Antibody substitutions at a sulfurtransferase surface

How can one antibody cover exposed hydrocarbon while also satisfying the charges and backbone groups beside it? That is the problem posed by this site on a sulfurtransferase from Thiotrichales, where helices and loops place nonpolar and polar groups close together. Burying a nonpolar group usually pays, whereas burying a polar one is costly unless a new partner replaces the water it loses.

The target sequence: MDNYNIDSEGFLLDFDSWDIKFCEHIADQEGILLSDKHFIIINFLREYYKKNHKSPAIRELVKSLKDKYGNEIGNSLFLQILFPVSPAVQAAKLAGLPKPKKCI

The starting antibody Fv: VH: EVQLVESGAEVKKPGSSVKVSCKASGDSFSDLFISWVRQAPGQGLEWMGGIYINFDYINYAQKFQGRVTITADESTSTAYMELSSLRSEDTAVYYCARELVERSDSGRIIFAMSVWGQGTTVTVSS VL: QSALTQPASVSGSLGQSVTISCTGSSSDIGRYGYLSWYQQHPGKAPNLMIYDTNRASGVSNRFSGSKSGNTASLTISGLQAEDEADYYCSSPYRRILTVFGGGTKLTVL

Here is the predicted structure of the unmutated complex.
Amino acid sequence: MDNYNIDSEGFLLDFDSWDIKFCEHIADQEGILLSDKHFIIINFLREYYKKNHKSPAIRELVKSLKDKYGNEIGNSLFLQILFPVSPAVQAAKLAGLPKPKKCI
Amino acid sequence: EVQLVESGAEVKKPGSSVKVSCKASGDSFSDLFISWVRQAPGQGLEWMGGIYINFDYINYAQKFQGRVTITADESTSTAYMELSSLRSEDTAVYYCARELVERSDSGRIIFAMSVWGQGTTVTVSS
Amino acid sequence: QSALTQPASVSGSLGQSVTISCTGSSSDIGRYGYLSWYQQHPGKAPNLMIYDTNRASGVSNRFSGSKSGNTASLTISGLQAEDEADYYCSSPYRRILTVFGGGTKLTVL
Repeated sequence: MDNYNIDSEGFLLDFDSWDIKFCEHIADQEGILLSDKHFIIINFLREYYKKNHKSPAIRELVKSLKDKYGNEIGNSLFLQILFPVSPAVQAAKLAGLPKPKKCI
Repeated sequence: EVQLVESGAEVKKPGSSVKVSCKASGDSFSDLFISWVRQAPGQGLEWMGGIYINFDYINYAQKFQGRVTITADESTSTAYMELSSLRSEDTAVYYCARELVERSDSGRIIFAMSVWGQGTTVTVSS
Repeated sequence: QSALTQPASVSGSLGQSVTISCTGSSSDIGRYGYLSWYQQHPGKAPNLMIYDTNRASGVSNRFSGSKSGNTASLTISGLQAEDEADYYCSSPYRRILTVFGGGTKLTVL
């Protein structure tokens, strides 16, 4: 982690500095064993951020994944299986995105 | 309403492999989350791994990583657990169990092993 | 692993109440937010009793689950002879794994 600019909560401050080593380091801290299924979500989130310049909250993340990949991937249970503590927050952190804003 | 029926008892030599089957009936097989749990004589319960069939997503306990393989065959509604390089300490009853999945009031998803197979006794001896 | 600590045994008299504790060895249990309880009679498969604080289908209201911080409790009121069994708690633990406590043997006196 010495080569990355991160905030006090561990979120990456420079989107373009992200790489697989950063992702693996965050996964170890979060207690997540990365799989191909995780990278589908992570890669989606990196493209989402390029277009929208924000990190989606859980409802928008599920909807956006459903629109692209269908119900198997765009599924809140599936996301919780992959990211058990806080799906939208953990996925954004692993993807090198800023912390999602909470809904009111 | 899901019922799980496991394959019969097995006697194996050290160094061999065992493949236990778990046939499901009642509900759609592809919607099941199946866990495997073993219990050595006089010992507690030990989770080995599980398969989320609809998502084709498999997790193994670190202790068994590299020796256990969990698979499912949708055409026969059967899940399998194969344990290789058997040792005497692998002598145990091997259970399959179906996970219930419920959303709590806080929105968190709760998993618990709500339906269990009858168990398969595997004895590893010379 | 010993992520979940249970007493090895507890006992209670017929008609009384008993509480079995399950304590996490780290804040990870509070992080994932729930524990479950299983009953196992000799020679039988385990049976789900409580998931989080909910009774499983068909389980008597004599069984109740509660939690505070990193500790969950299974309380059995109006003890009956059939309650004599082994009891296991379980929790999600790191990397979406399920872990069991070591088990508690309940003896009904």

Every structure and effect described here is predicted, and none comes from measurement. Numbering runs sequentially along each chain. Antibody residues are marked VH or VL, and unmarked residues belong to the target. Each design is built on the running best and compared with it, beginning with the starting Fv.

What happens with VH Y57N + VL R95K?

Prediction: The pair is computed to be highly unfavorable, and the starting Fv stays. VH Tyr57 in CDR-H2 lies against Lys37, His38, Ile81 and Leu82, while VL Arg95 in CDR-L3 forms a salt bridge with Asp28 and a backbone hydrogen bond with Gly31. The variant cannot be placed reliably. Losing the broad ring or the branched guanidinium group could be responsible.

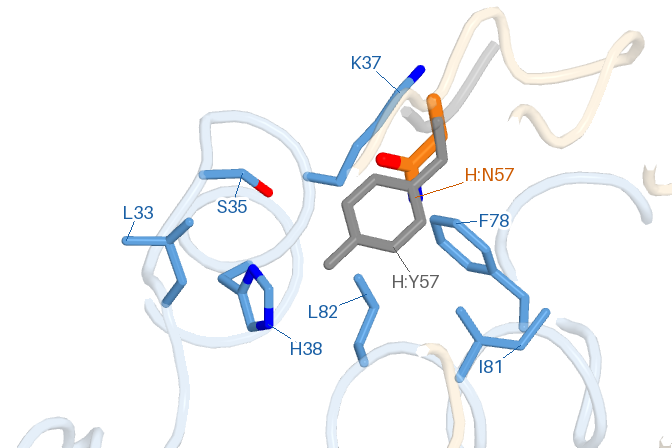
VH Y57N is overlaid on the earlier pose, with the old side chain gray, the new one orange, and target residues including Lys37, His38, Ile81 and Leu82 blue. Only one of the repeated predictions is pictured each time, with dashes for its possible hydrogen bonds; some don't hold up in repeat predictions, and the text doesn't count them.

What does VH Y52F + VL Y32F do?

Prediction: Predicted affinity increases, and this design becomes the running best. Each substitution removes a hydroxyl and keeps the ring. VH Phe52 in CDR-H2 still meets Ile81, and VL Phe32 in CDR-L1 keeps Val85 while exchanging Pro84 for Gly31. Elsewhere, VH Tyr57 reaches Phe78, and VL Arg94 gains a hydrogen bond to the Ile32 backbone. Less polar rings may suit these nonpolar neighbors, but neither substitution can be credited alone.

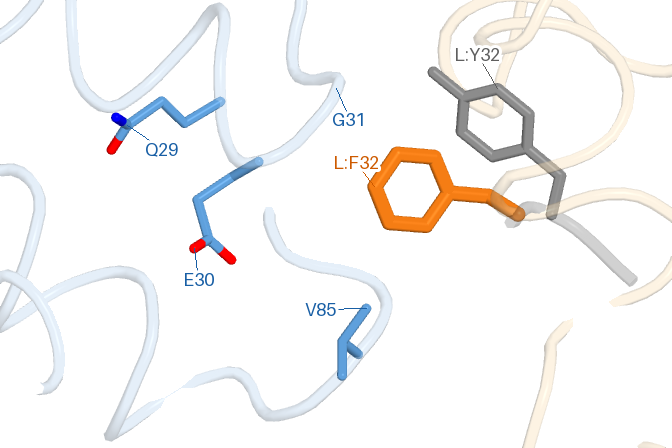
VL Y32F is shown in the new pose near target Glu30, Gly31 and Val85.

How does VH Y57W + VH I109V compare?

Prediction: Predicted affinity decreases, so neither is kept. The larger ring of VH Trp57 retains Lys37, Ile81 and Leu82 but trades Phe78 for His38. In CDR-H3, VH Val109 touches Gln80 just as isoleucine does. New contacts from VH Arg103 to Gln80 and VH Phe111 to Ile81 apparently do not offset the altered ring, the shorter side chain, or both.

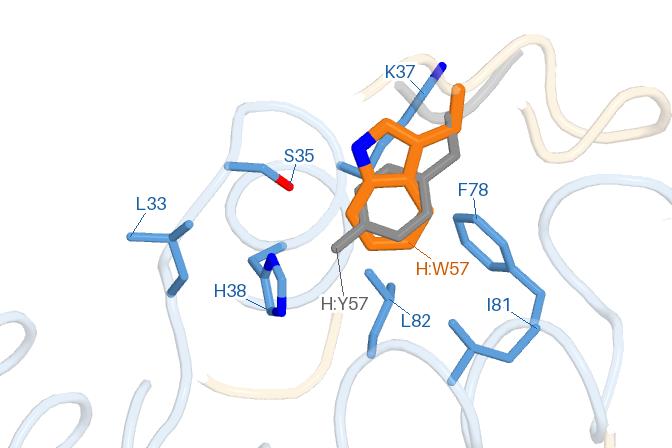
VH Y57W appears with target Lys37, His38, Phe78, Ile81 and Leu82.

What follows from VL R94V?

Prediction: Predicted affinity is essentially unchanged, and the running best keeps its arginine. VL Arg94 in CDR-L3 pairs with Asp28, touches Gly31 and hydrogen bonds to the Ile32 backbone, whereas valine makes no lasting contact. Nearby VL contacts also rearrange. An exposed salt bridge may earn little more than it costs to strip water from its charges.

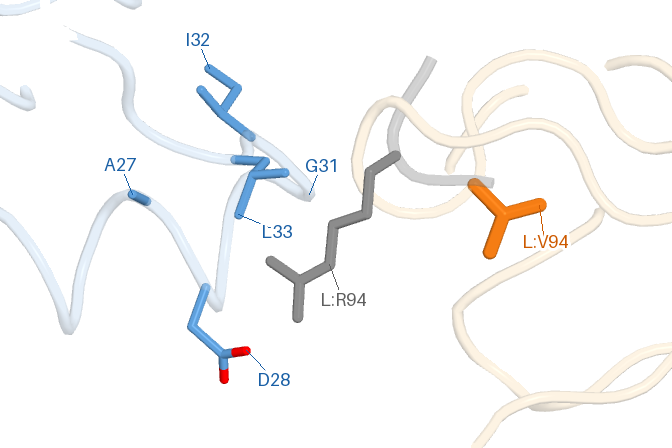
VL R94V appears with target Asp28, Gly31 and Ile32.

What is the effect of VH Y57R?

Prediction: It is predicted to destabilize the complex severely and is dropped. No dependable binding arrangement emerges. VH Tyr57 spans Lys37, Phe78, Ile81 and Leu82, so arginine would bring a positive charge beside a lysine and into largely nonpolar surroundings, probably a poor match on both counts.

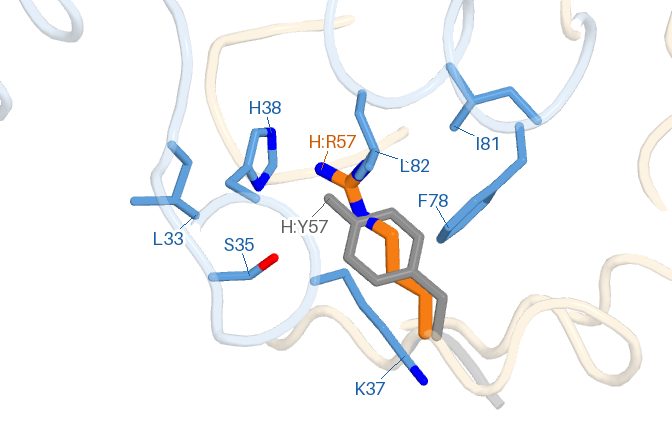
VH Y57R is overlaid on the earlier pose near target Lys37, Phe78 and Leu82.

How does VH Y57A fare?

Prediction: Predicted affinity decreases sharply, and tyrosine stays. The variant's position on the target is again uncertain. Alanine adds no charge, but its methyl group cannot cover the surface from Lys37 to Leu82, which suggests that the ring's packing matters in its own right.

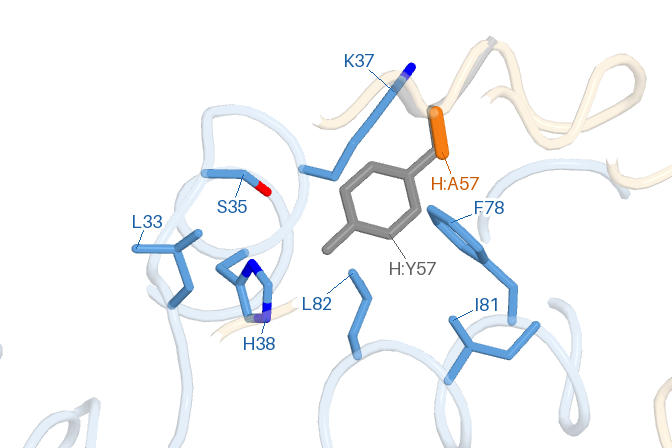
VH Y57A is overlaid on the earlier pose near target Lys37, Ile81 and Leu82.

What about VH Y57F + VH V101T?

Prediction: This pair is predicted to be very harmful and is set aside. VH Phe57 holds Lys37, Ile81 and Leu82 but loses Phe78. VH position 101 in CDR-H3 has no persistent contact before or after. Hydrogen bonds from VH Gly107 to Gln80 and VL Arg94 to Ile32 disappear, although VL Arg95 gains contacts with Gly31 and Ile32. The missing tyrosine hydroxyl may matter, or polar threonine may disturb its loop; the contacts do not settle why the penalty is so large.

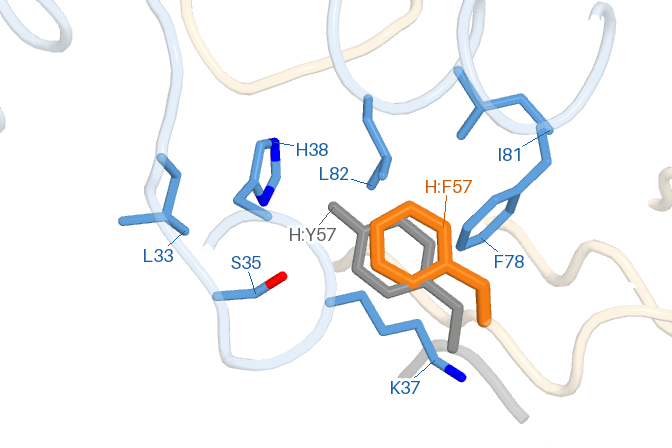
VH Y57F appears with target Lys37, Phe78, Ile81 and Leu82.

What comes of VH D56Y + VL F32K?

Prediction: The combination is computed to be strongly unfavorable, leaving the running best in place. VH Asp56 in CDR-H2 only grazes Lys37, and VL Phe32 rests on Gly31 and Val85. The variant yields no trustworthy complex. Removing a negative charge near lysine and placing a positive one beside valine are both plausible costs.

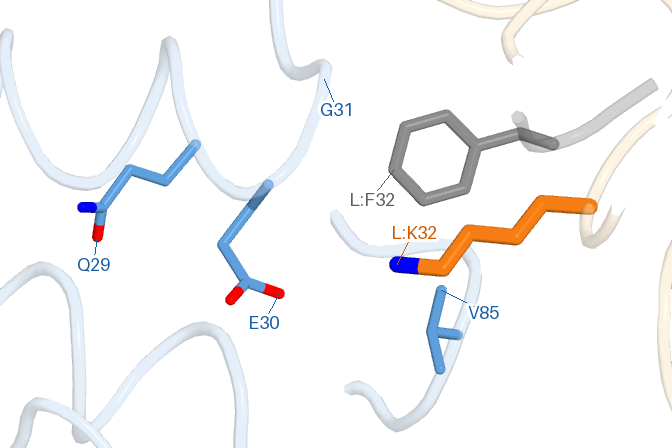
VL F32K is overlaid on the earlier pose near target Gly31 and Val85.

What does VH I109L change?

Prediction: It is predicted to stabilize the complex and is carried forward. VH Ile109 contacts only Gln80, whereas leucine also reaches Leu77 and Ile81. VH Phe55 picks up Glu72, and VL Arg94 loses its hydrogen bond to Ile32. Leucine is the same size as isoleucine but branches one carbon farther out, which seems to fit this helical surface better.

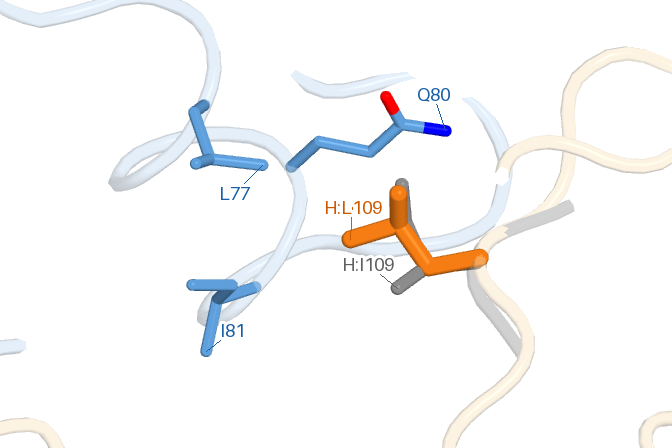
VH I109L appears with target Leu77, Gln80 and Ile81.

How does VH Y57K + VH R103L perform?

Prediction: Predicted affinity decreases greatly, so both are discarded. The variant has no well-defined placement. Lysine would replace the ring at VH position 57 with a flexible cation near Lys37, and leucine cannot reproduce the hydrogen bond from VH Arg103 in CDR-H3 to Gln80. Either could contribute.

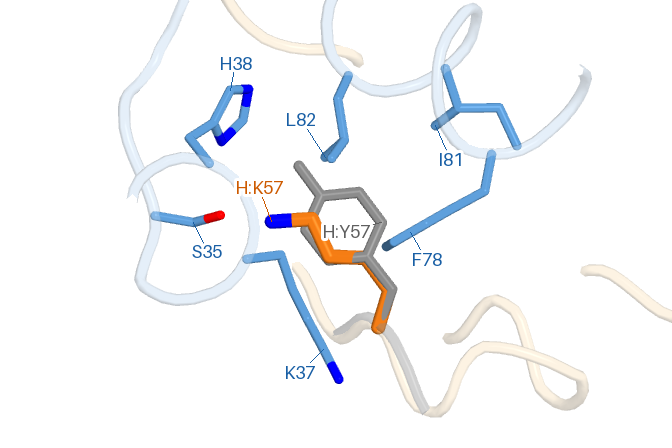
VH Y57K is overlaid on the earlier pose near target Lys37, Phe78 and Ile81.

What is the result of VH R103P?

Prediction: The substitution is predicted to be harmful and is not adopted. The hydrogen bond to Gln80 goes, and proline finds no stable contact in its place. That loss is a likely cause, though proline also restricts the backbone and could strain CDR-H3.

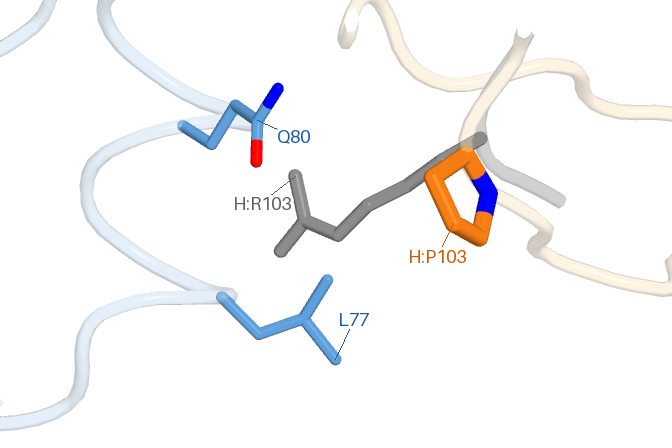
VH R103P appears with target Leu77 and Gln80.

What happens with VL R31Q?

Prediction: It is predicted to be harmless but brings no clear gain, so the running best stands. VL Arg31 in CDR-L1 only brushes Gln29, and glutamine only brushes Gly31. In this design the position seems too peripheral for its charge to matter much.

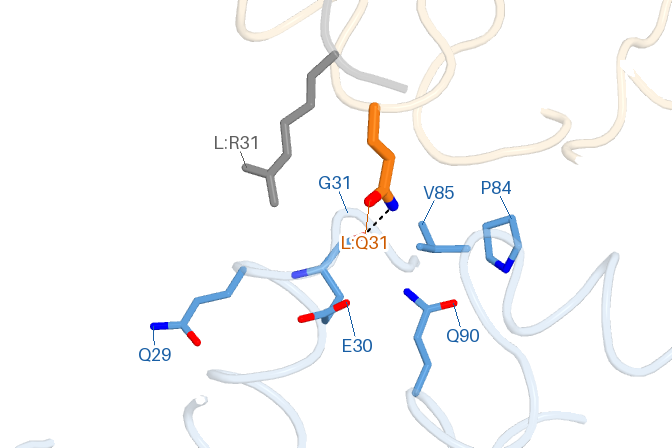
VL R31Q appears with target Gln29, Glu30 and Gly31.

How does VL R95N compare?

Prediction: It is computed to be favorable and joins the running best. VL Arg95 hydrogen bonds to the backbone of Glu30 and Gly31 and lies against Ile32 and Pro84. Asparagine instead nestles against Leu33 and hydrogen bonds to its backbone and to His38, while VL Arg94 gains contact with Gly31. A short amide can both donate and accept hydrogen bonds, and it probably gives up less freedom of motion than arginine in doing so.

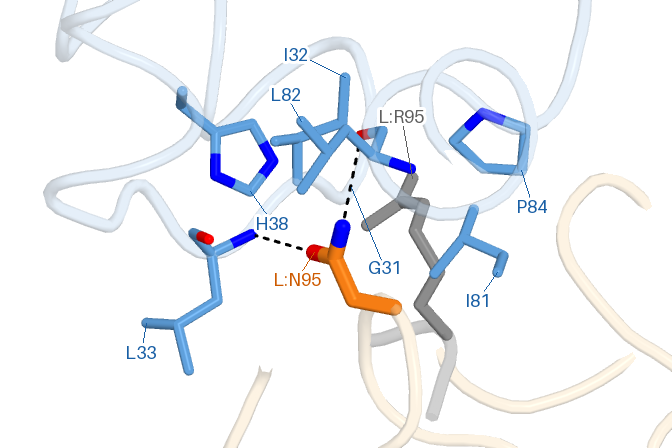
VL R95N appears with target Gly31, Ile32, Leu33, His38 and Pro84.

What follows from VH F52T + VH F111Y?

Prediction: Together they are predicted to destabilize the complex greatly, and neither is retained. VH Phe52 sits against Ile81, which VH Phe111 in CDR-H3 touches lightly. The variant's binding geometry is unresolved. Removing one ring and adding a hydroxyl to the other may spoil the nonpolar cover over Ile81, but their shares cannot be separated.

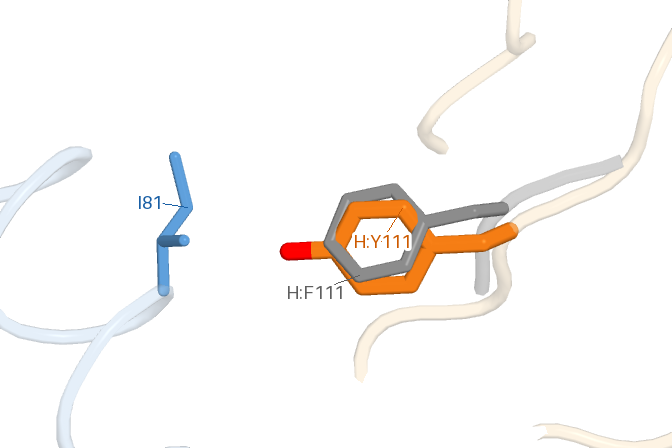
VH F111Y is overlaid on the earlier pose near target Ile81.

What does VH Y57L do?

Prediction: Predicted affinity decreases, and tyrosine remains. Leucine keeps Lys37 and Leu82 but loses Phe78 and Ile81, while VL Asn95 gains Pro84. A medium-sized nonpolar side chain appears to do only part of the ring's job.

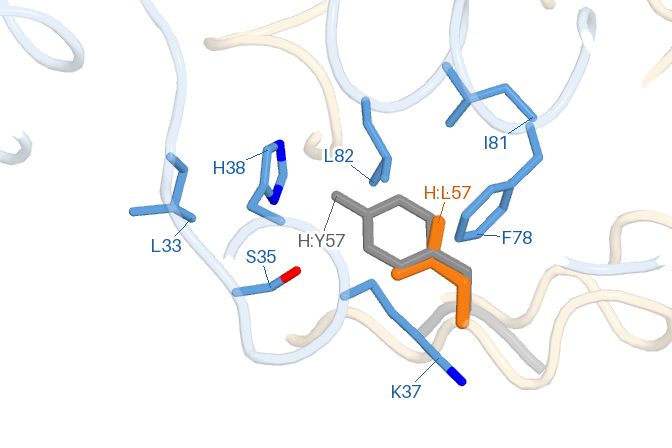
VH Y57L appears with target Lys37, Phe78, Ile81 and Leu82.

How does VH L109W fare?

Prediction: It is computed to be very unfavorable, so leucine stays. Tryptophan keeps Leu77 and Gln80 and adds hydrogen bonds to Ser76 and, through its backbone, Gln80, but it loses Ile81. The antibody shifts, gaining other CDR-H3 contacts while separating VH Phe55 from Asn75, VH Tyr57 from Phe78 and VH Arg103 from Gln80. The bulky ring seems to win its contacts at the expense of the wider fit.

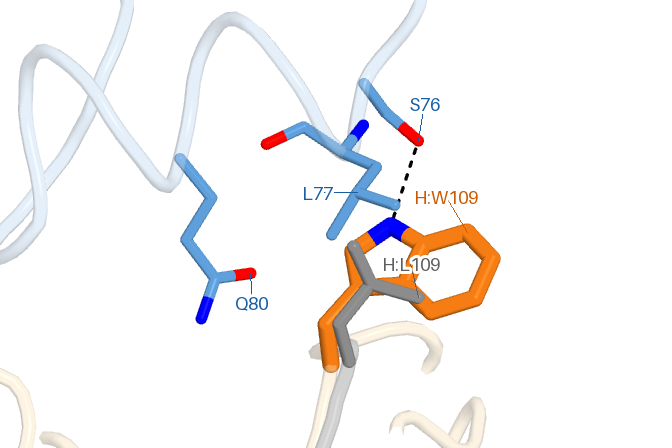
VH L109W is shown in the new pose near target Ser76, Leu77 and Gln80.

What is the effect of VH N54R + VH L109F?

Prediction: Predicted affinity decreases steeply, and the pair is not kept. In CDR-H2, VH Asn54 skims Glu72, and arginine adds only glancing contacts with Asn75 and Leu77. VH Phe109 lies against Ser76, Leu77 and Gln80 but leaves Ile81. Although new hydrogen bonds form, VH Arg103 and VH Gly107 lose theirs to Gln80, and VH Tyr57 loses Phe78. The resemblance to tryptophan points to excess bulk at VH position 109, though VH Arg54 may contribute.

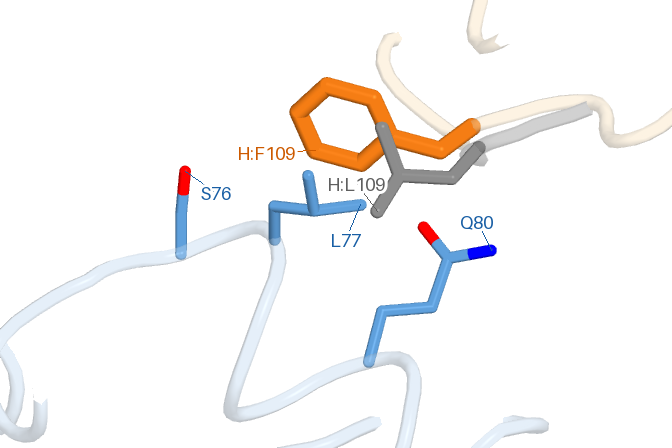
VH L109F is shown in the new pose near target Ser76, Leu77 and Gln80.

The best design overall carries VH Y52F + VH I109L + VL Y32F + VL R95N. Its predicted affinity is far higher than that of the starting Fv, and its interface is modelled with confidence.

Its sequence: VH: EVQLVESGAEVKKPGSSVKVSCKASGDSFSDLFISWVRQAPGQGLEWMGGIFINFDYINYAQKFQGRVTITADESTSTAYMELSSLRSEDTAVYYCARELVERSDSGRLIFAMSVWGQGTTVTVSS VL: QSALTQPASVSGSLGQSVTISCTGSSSDIGRFGYLSWYQQHPGKAPNLMIYDTNRASGVSNRFSGSKSGNTASLTISGLQAEDEADYYCSSPYRNILTVFGGGTKLTVL

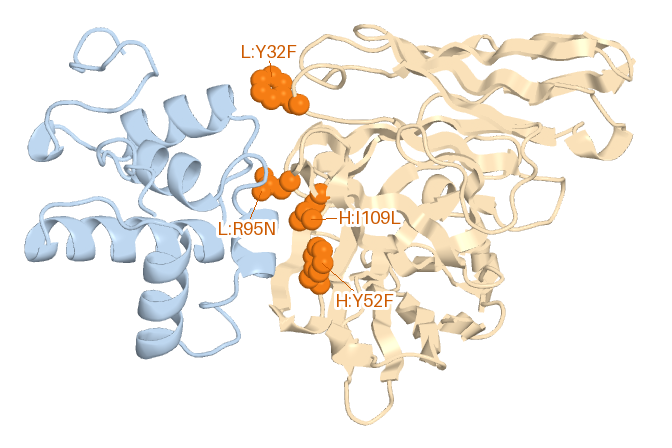
The whole final complex has the target in pale blue, the antibody in pale orange, and the side chains that differ from the start as orange spheres.

For this target, the predictions favor closely fitted nonpolar cover over Leu77, Phe78, Ile81 and Leu82. Aromatic rings at VH positions 52, 55 and 57 supply much of it, and every design that replaces VH Tyr57 lowers predicted affinity. At VH position 109, leucine is preferred to isoleucine, apparently for its reach. Phenylalanine at VH 52 and VL 32 is supported as a pair.

Around that patch, the predictions favor well-placed hydrogen bonding groups: VH Arg103 and the VH Gly107 backbone at Gln80, and the short amide of VL Asn95 at Leu33 and His38. The charges of VL Arg31 and VL Arg94 each appear dispensable. The predictions argue against small or positively charged residues at VH 57, bulky aromatics at VH 109, proline at VH 103, and new contacts that come at the cost of the central packing.